Scientist: How does the starting design, a 77-residue minibinder, sit on its target, a GFA family protein from an unclassified Ruegeria?

The target sequence is MRGHCLCGKIRFEVDPPVLSCVTCHCDSCRRQCAAPMTTYFGVRDGHWRWTGEEPKHFNSSPGVERSFCAHCGTPMSFRSTAMSDVMHLYVATLDSPDTLEPTLHVAHEEKLKWLKLEDGLPTCIGPDYTKVHPLPDR

The starting binder is QSEIEKELREAVEIAKKVGDYEEALKYVYEYFMENRGMRTPVDVDEVMKDPEQREQMKRVLERFFRRYGIDVLEALQ

Co-folded model of the target and the binder:
Amino acid sequence: MRGHCLCGKIRFEVDPPVLSCVTCHCDSCRRQCAAPMTTYFGVRDGHWRWTGEEPKHFNSSPGVERSFCAHCGTPMSFRSTAMSDVMHLYVATLDSPDTLEPTLHVAHEEKLKWLKLEDGLPTCIGPDYTKVHPLPDR
Amino acid sequence: QSEIEKELREAVEIAKKVGDYEEALKYVYEYFMENRGMRTPVDVDEVMKDPEQREQMKRVLERFFRRYGIDVLEALQ
Repeated sequence: MRGHCLCGKIRFEVDPPVLSCVTCHCDSCRRQCAAPMTTYFGVRDGHWRWTGEEPKHFNSSPGVERSFCAHCGTPMSFRSTAMSDVMHLYVATLDSPDTLEPTLHVAHEEKLKWLKLEDGLPTCIGPDYTKVHPLPDR
Repeated sequence: QSEIEKELREAVEIAKKVGDYEEALKYVYEYFMENRGMRTPVDVDEVMKDPEQREQMKRVLERFFRRYGIDVLEALQ
């Protein structure tokens, strides 16, 4: 899989397997993406790479680092010390975003009340999808 | 929704009894990370010592509790 930011300066490649794909309703994801929710997927280190320019990074909360394109503002990734060898990339930045579907809503208690989704997917409390989809051994 | 607010208000009341402001803040942050966030691999004592990380923690707590009508930072003082 491949993806890029809005202006195309940041590019990435992902090699299977994808560990997870979830829609997150948490406040931090909504603010970073300026959206009512966002869908991201997890991939282990060694299975992803930047193939264009690299994003700018910032710490949004203790143990969480996020990235964005400094040229166009596109949110690109986040990492958490809770899953230190896993990169999370946003489905909306994929060249073919329809090829990867979420299987779970996380931080569902933070969902905006006016957002109505009828996809029949399971939900969980908090952003930690490993409670439902444990990470496989490396 | 009212069940979550009740749990959060109870956590604040427990935190106020743990010790001083910093001990109360640490209690609420640990409660949040364990129950409403990712299980934290961070050393909370190190977060409390780092001014930037402590401010980030306060902003996260403030935003989360406000959704349930609680001004957590004010309540702990």

Colleague: It has no reliably predicted placement. Every structure and outcome here comes from a computer model of the interface, and none is measured.

Scientist: Call the best design so far the template. What happens to it with Arg39Tyr, in a binder loop, and Arg63His, in helix 4?

Colleague: That candidate ranks worse, so the template stays. Two positive charges go, but neither design settles on the target, so contacts offer no explanation.

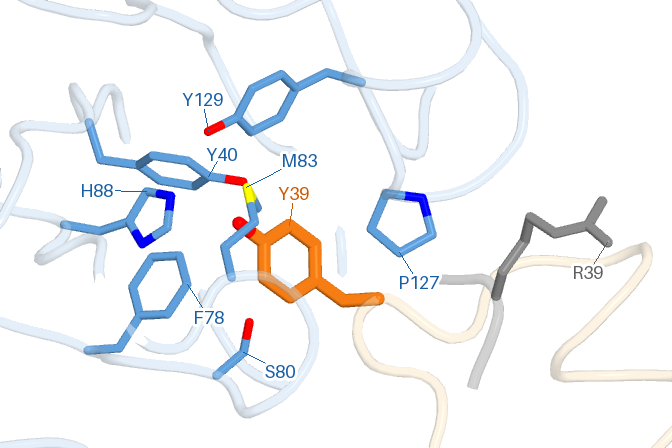
Arg39Tyr near target Tyr40, Phe78 and Pro127, with the old binder laid onto the new pose, the old side chain gray, the new one orange and target residues blue. Dashes in these pictures mark polar contacts in a single prediction; the text follows the consensus of the predictions, so the two can differ.

Scientist: And Phe64Lys, in helix 4?

Colleague: It ranks better and becomes the template. The binder now takes a definite position, with Lys64 lying against target Glu110 and forming a salt bridge to it. Phenylalanine cannot pair with an acid that way, so the new charge plausibly anchors the helix.

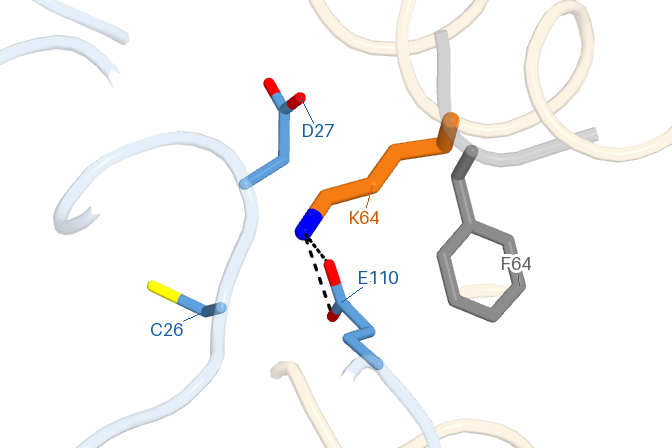
Phe64Lys with target Cys26, Asp27 and Glu110.

Scientist: What about Arg54Lys, in the same helix?

Colleague: It scores level with the template and is dropped. The charge is preserved, and neither side chain keeps a hold on the target. Elsewhere, binder Arg39 gains contacts and binder Val60 leaves target Ser61, to no net effect.

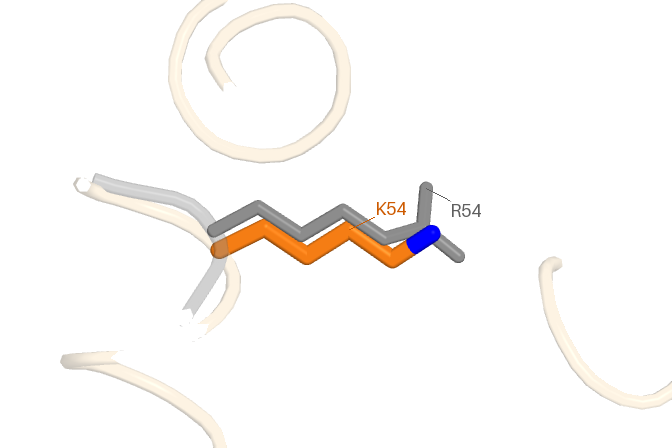
Arg54Lys, with no target residue near enough to draw.

Scientist: How does Arg39Gly do in the loop?

Colleague: About the same, so the template stands. Arg39 has no lasting target contact in this template, nor does glycine, which may be why the side chain is dispensable.

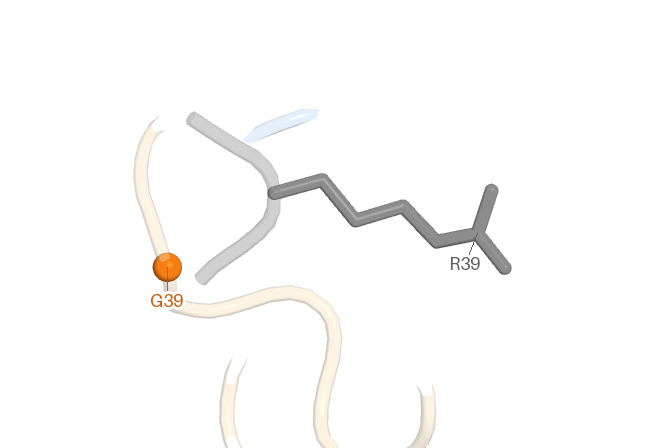
Arg39Gly, with no target residue close enough to show.

Scientist: Suppose helix 4 takes Arg63His and Arg67Gln together.

Colleague: That scores far below the template, and the placement becomes uncertain. In the template, Arg63 forms a salt bridge with target Asp27, hydrogen-bonds to Ser28 and lies against Arg31. Binder Arg67 rests on target Glu110 and hydrogen-bonds to the backbone there and at Lys111. Both replacements are shorter and largely uncharged, so they probably cannot maintain this network, though their effects aren't separated.

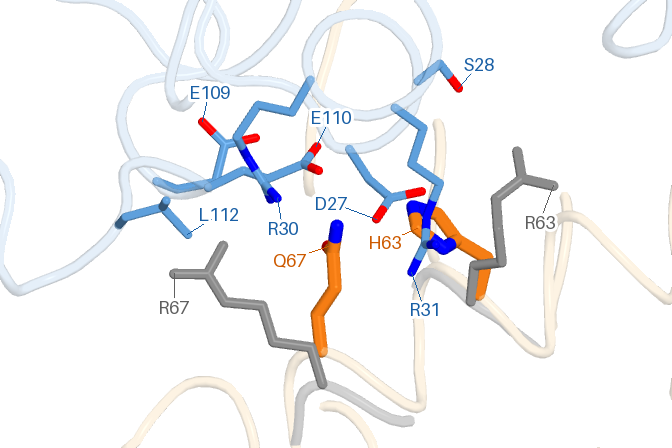
Arg63His and Arg67Gln laid onto the earlier pose, with target Asp27, Ser28, Arg30, Arg31 and Glu110.

Scientist: What of Arg36Tyr in helix 2, Pro41Ala in the loop and Met57Gln in helix 4?

Colleague: Together they rank far worse, with no dependable pose, and are discarded. In the template, Pro41 sits against target Thr81 and Ala82, Arg36 grazes Glu109, Ile125 and Gly126, and Met57 brushes Pro62. Losing nonpolar contact from proline or methionine could matter, but no one mutation can be blamed.

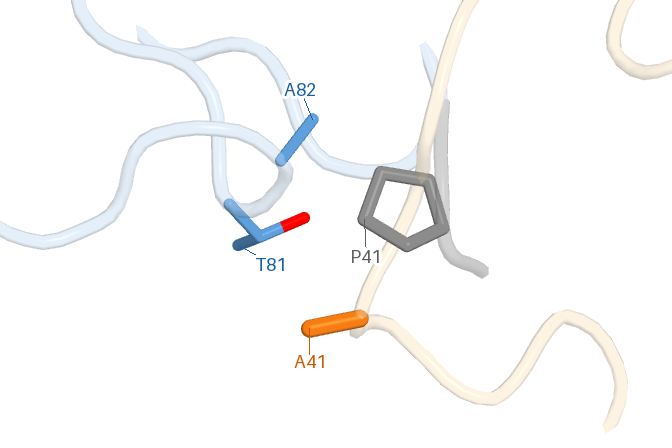
Pro41Ala with target Thr81 and Ala82.

Scientist: And Arg36Met alone?

Colleague: The ranking hardly moves, and the template stays. Methionine skims target Glu109, Gly126 and Pro127, as lightly as arginine meets that patch. A positive charge seems unnecessary here.

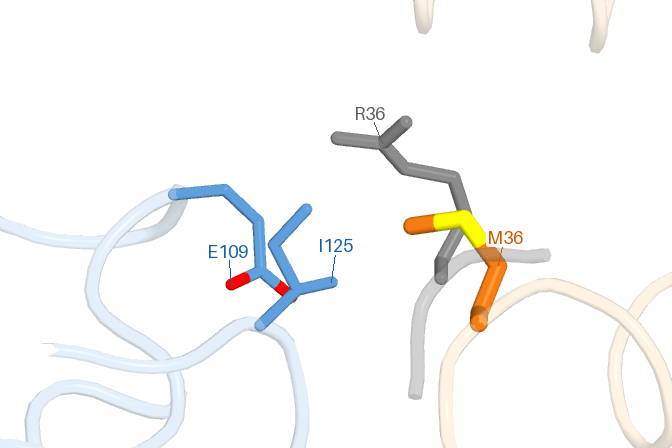
Arg36Met with target Glu109 and Ile125.

Scientist: Does Arg67Leu change anything?

Colleague: It scores on a par with the template and isn't kept. Leucine still rests on target Glu110. It gives up the backbone hydrogen bonds but also removes a positive charge near target Arg30, and those effects may cancel.

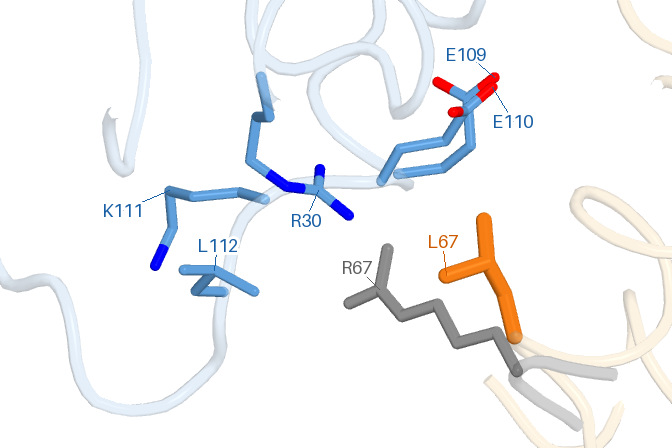
Arg67Leu with target Arg30, Glu110 and Lys111.

Scientist: How about Thr40Ala, back in the loop?

Colleague: This one scores above the template and replaces it. Threonine only brushes target Pro62, Gly63, Thr81 and Ala82, whereas alanine nestles against Gly63. Binder Arg39 also gains a hydrogen bond to target Tyr40 and contact with Val64, despite approaching the positive Arg66. The smaller side chain may let the loop sit closer.

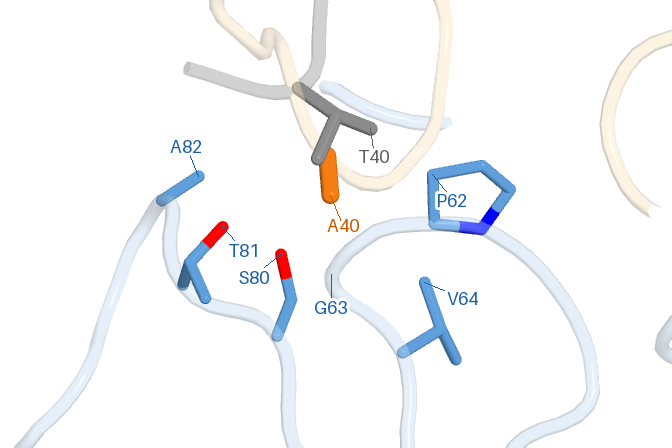
Thr40Ala with target Pro62, Gly63, Thr81 and Ala82.

Scientist: What does Tyr68Phe do in helix 4?

Colleague: It ranks worse, so tyrosine stays. Both rings only graze target Glu109, leaving no clear role for the missing hydroxyl. Binder Arg67 does lose its contact with target Glu110, which might contribute, although binder Val60 regains target Ser61.

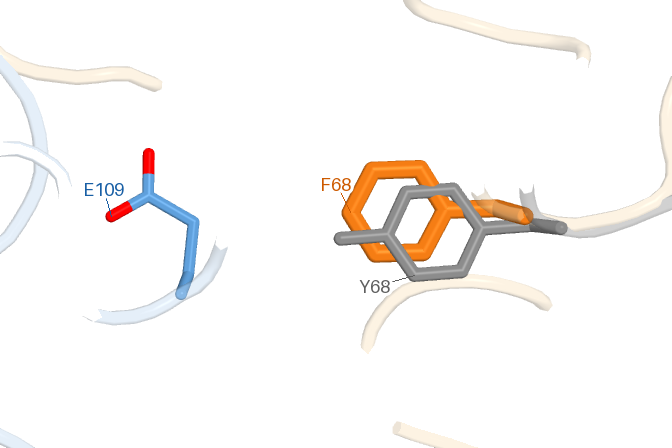
Tyr68Phe with target Glu109.

Scientist: Take Ile4Asn in helix 1, Ala40Val in the loop and Gln53Leu in helix 4.

Colleague: The result is a near tie, and none carries forward. Asn4 and Leu53 turn light touches into fuller contact with target Glu109 and Pro62, respectively. Val40, though, loses alanine's seat on target Gly63, and binder Arg39 loses its contacts with target Tyr40 and Val64. Gains and losses may balance.

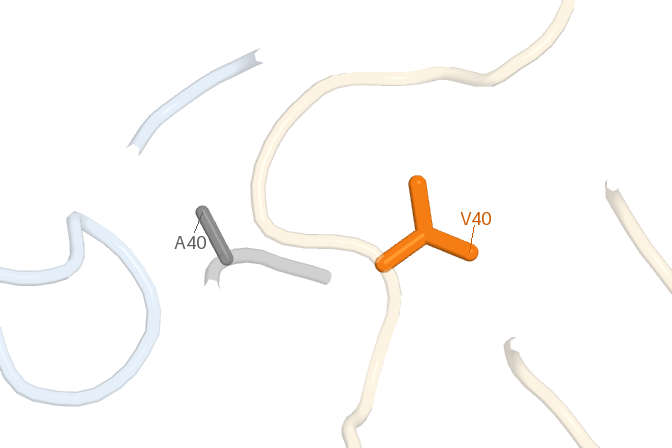
Ala40Val, with the old binder laid onto the new pose and no target residue near enough to draw.

Scientist: And Arg36Lys, Ala40Leu and Arg67Lys?

Colleague: They score far below the template, and the binder has no settled position. Leucine may crowd the spot where alanine meets target Gly63. The lysines keep their charge but offer fewer hydrogen bonds than arginine, which at position 67 reaches the target backbone. Since methionine at 36 and leucine at 67 are tolerated, I suspect position 40, but it isn't isolated.

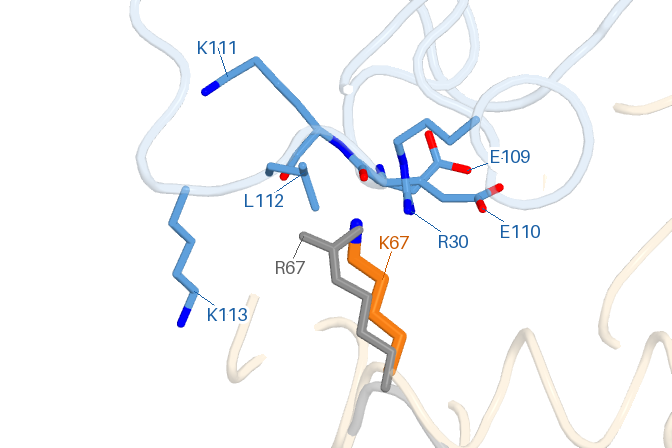
Arg67Lys with target Arg30, Glu110 and Lys111.

Scientist: What if helix 4 carries Met57Tyr, Arg67Leu and Tyr68Asn?

Colleague: That candidate ranks far worse and also lacks a reliable pose. Arg67Leu alone is neutral on an earlier template, so suspicion falls on the others or the combination. Met57 and Tyr68 merely skim target Pro62 and Glu109, too little to explain such a drop.

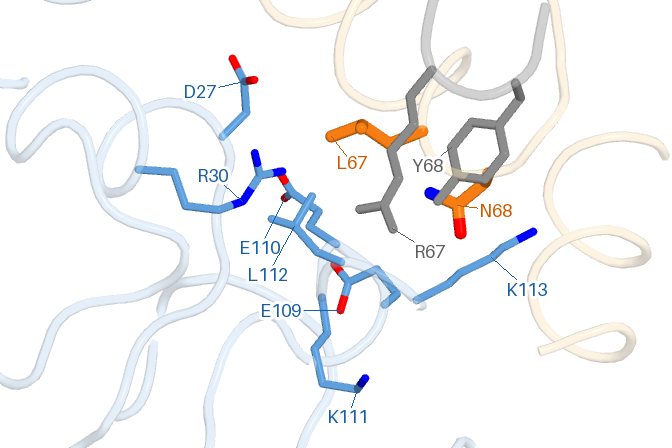
Arg67Leu and Tyr68Asn with target Arg30, Glu109 and Glu110.

Scientist: How do Arg36Tyr and, in helix 4, Gln56Leu fare?

Colleague: They rank better, and both enter the template. Tyr36 grazes the same target residues as arginine. Leu56 gives up glutamine's hydrogen bond to the backbone of target Asn59, but lies across Asn59, Ser61 and Pro62. Binder Gln53 now hydrogen-bonds to that asparagine, and binder Val60 meets target Ser61. Broader nonpolar coverage is a plausible reason, though the pair shares the credit.

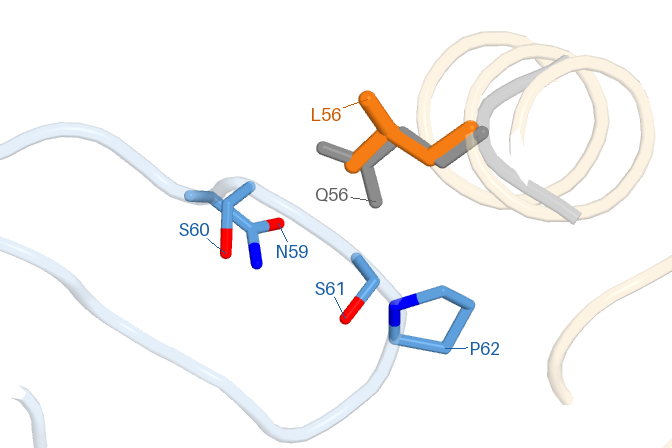
Gln56Leu with target Asn59, Ser61 and Pro62.

Scientist: What about Arg39Phe with Leu56Trp?

Colleague: The pair scores far below the template, with no trustworthy placement. In the template, Arg39 hydrogen-bonds to target Tyr40 and, through its backbone, to Ser80, while lying against Val64, Phe78 and Pro127. Binder Leu56 covers the patch around target Ser61. Either rigid ring could be too bulky for its site.

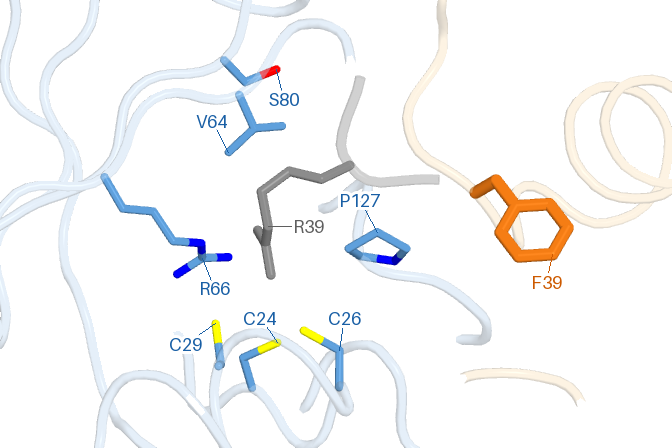
Arg39Phe laid onto the earlier pose, with target Val64, Arg66, Ser80 and Pro127.

Scientist: And Val60Ser, in helix 4?

Colleague: It ranks much the same and isn't adopted. The smaller serine only brushes target Ser61, where valine makes fuller contact, while binder Met57 settles onto target Pro62. Position 60 appears forgiving.

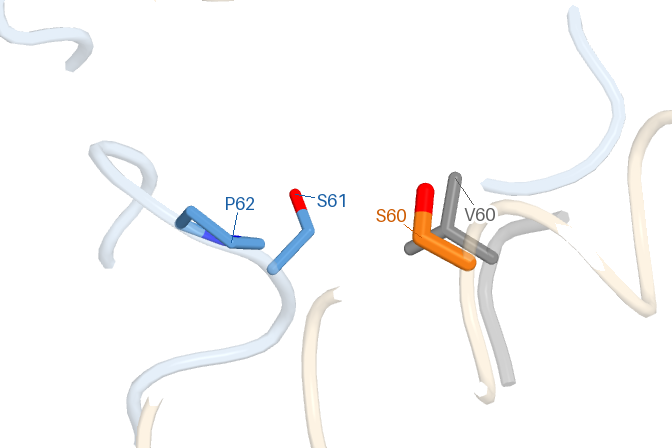
Val60Ser with target Ser61 and Pro62.

Scientist: Where does Pro41Phe, in the loop, land?

Colleague: Below the template, so proline stays. Phenylalanine makes fuller contact with target Thr81 and Ala82 and adds a backbone hydrogen bond to Thr81. Yet binder Arg39 loses its hold on target Tyr40 and Val64. The large ring may shift the loop at a cost that outweighs its local gains.

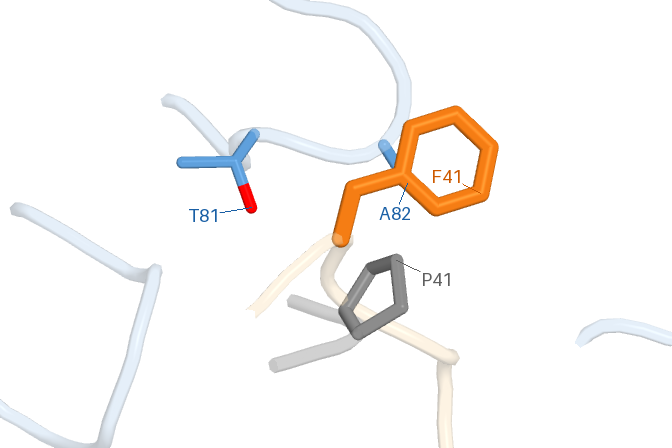
Pro41Phe with target Thr81 and Ala82, the old binder laid onto the new pose.

Scientist: What does Arg63Trp do?

Colleague: It ranks far worse and is set aside, as the model can no longer place the binder with confidence. Tryptophan cannot reproduce arginine's salt bridge to target Asp27, and its bulk may fit poorly. This single mutation suggests that Arg63 is an anchor, despite the like charge of target Arg31 nearby.

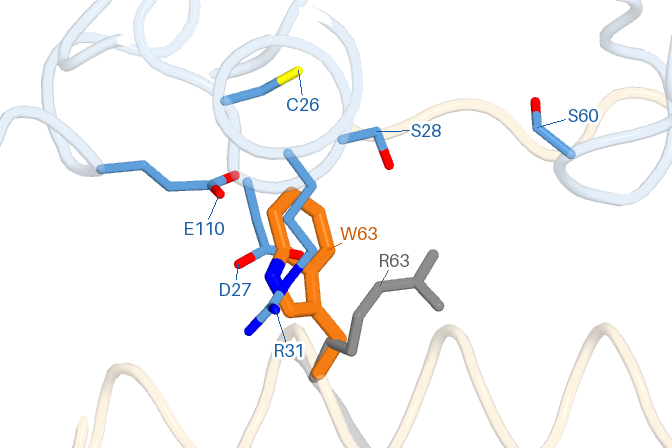
Arg63Trp laid onto the earlier pose, with target Asp27, Ser28 and Arg31.

Scientist: And Arg39Gly, Pro41Gly and Val60Glu together?

Colleague: They score above the template, and all three are kept. Gly39 gives up arginine's contacts, including its unfavorable closeness to target Arg66. Gly41 forms a backbone hydrogen bond to target Thr81, and Glu60 rests on target Ser61 as valine does. Binder Ala40 leaves target Gly63, but binder Met38 gains target Pro127 and binder Lys64 gains target Asp27. A more flexible loop may settle better, though no mutation earns the credit alone.

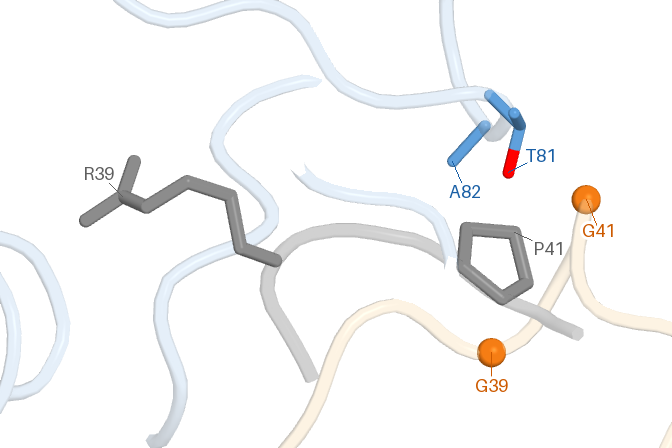
Arg39Gly and Pro41Gly with target Thr81 and Ala82, the old binder laid onto the new pose.

Scientist: Which design comes out best overall?

Colleague: That one. It carries Arg36Tyr, Arg39Gly, Thr40Ala, Pro41Gly, Gln56Leu, Val60Glu and Phe64Lys, ranks far better than the start and has a confidently predicted interface.

Its sequence is QSEIEKELREAVEIAKKVGDYEEALKYVYEYFMENYGMGAGVDVDEVMKDPEQRELMKRELERKFRRYGIDVLEALQ

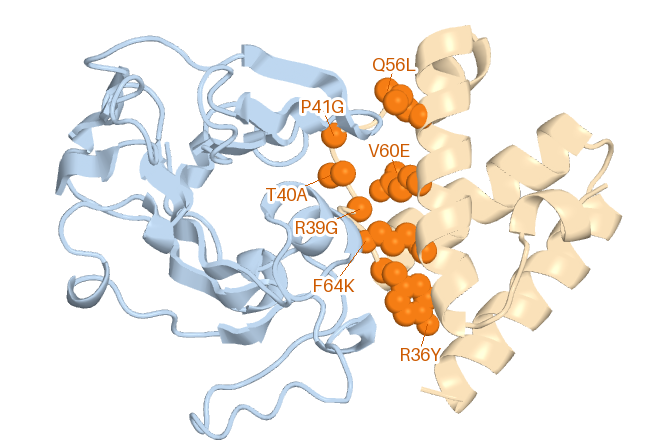
The whole final complex, with the target pale blue, the binder pale orange and side chains that differ from the start as orange spheres.

Scientist: So what does this target want from a binder?

Colleague: The predictions favor long, positive side chains on helix 4, with Arg63 pairing with target Asp27 and Lys64 with target Glu110. Binder position 67 also rests on Glu110, but leucine serves about as well as arginine there.

Around target Pro62, they favor mostly nonpolar cover from binder Val42, Val47, Leu56 and Met57, with Gln53 hydrogen-bonding to target Asn59. In the loop, they favor small residues at 39 to 41, at least in combination, with the backbone of 41 bonding to target Thr81. Next to those, binder Tyr36 lies on target Ile125, and binder Met38 on target Ala82, Pro127 and Asp128.

They argue against replacing Arg63, removing the Tyr68 hydroxyl or putting phenylalanine at 41 or 64. Bulky residues at 39, 40 and 56 also look risky, though that evidence comes only from combined mutations.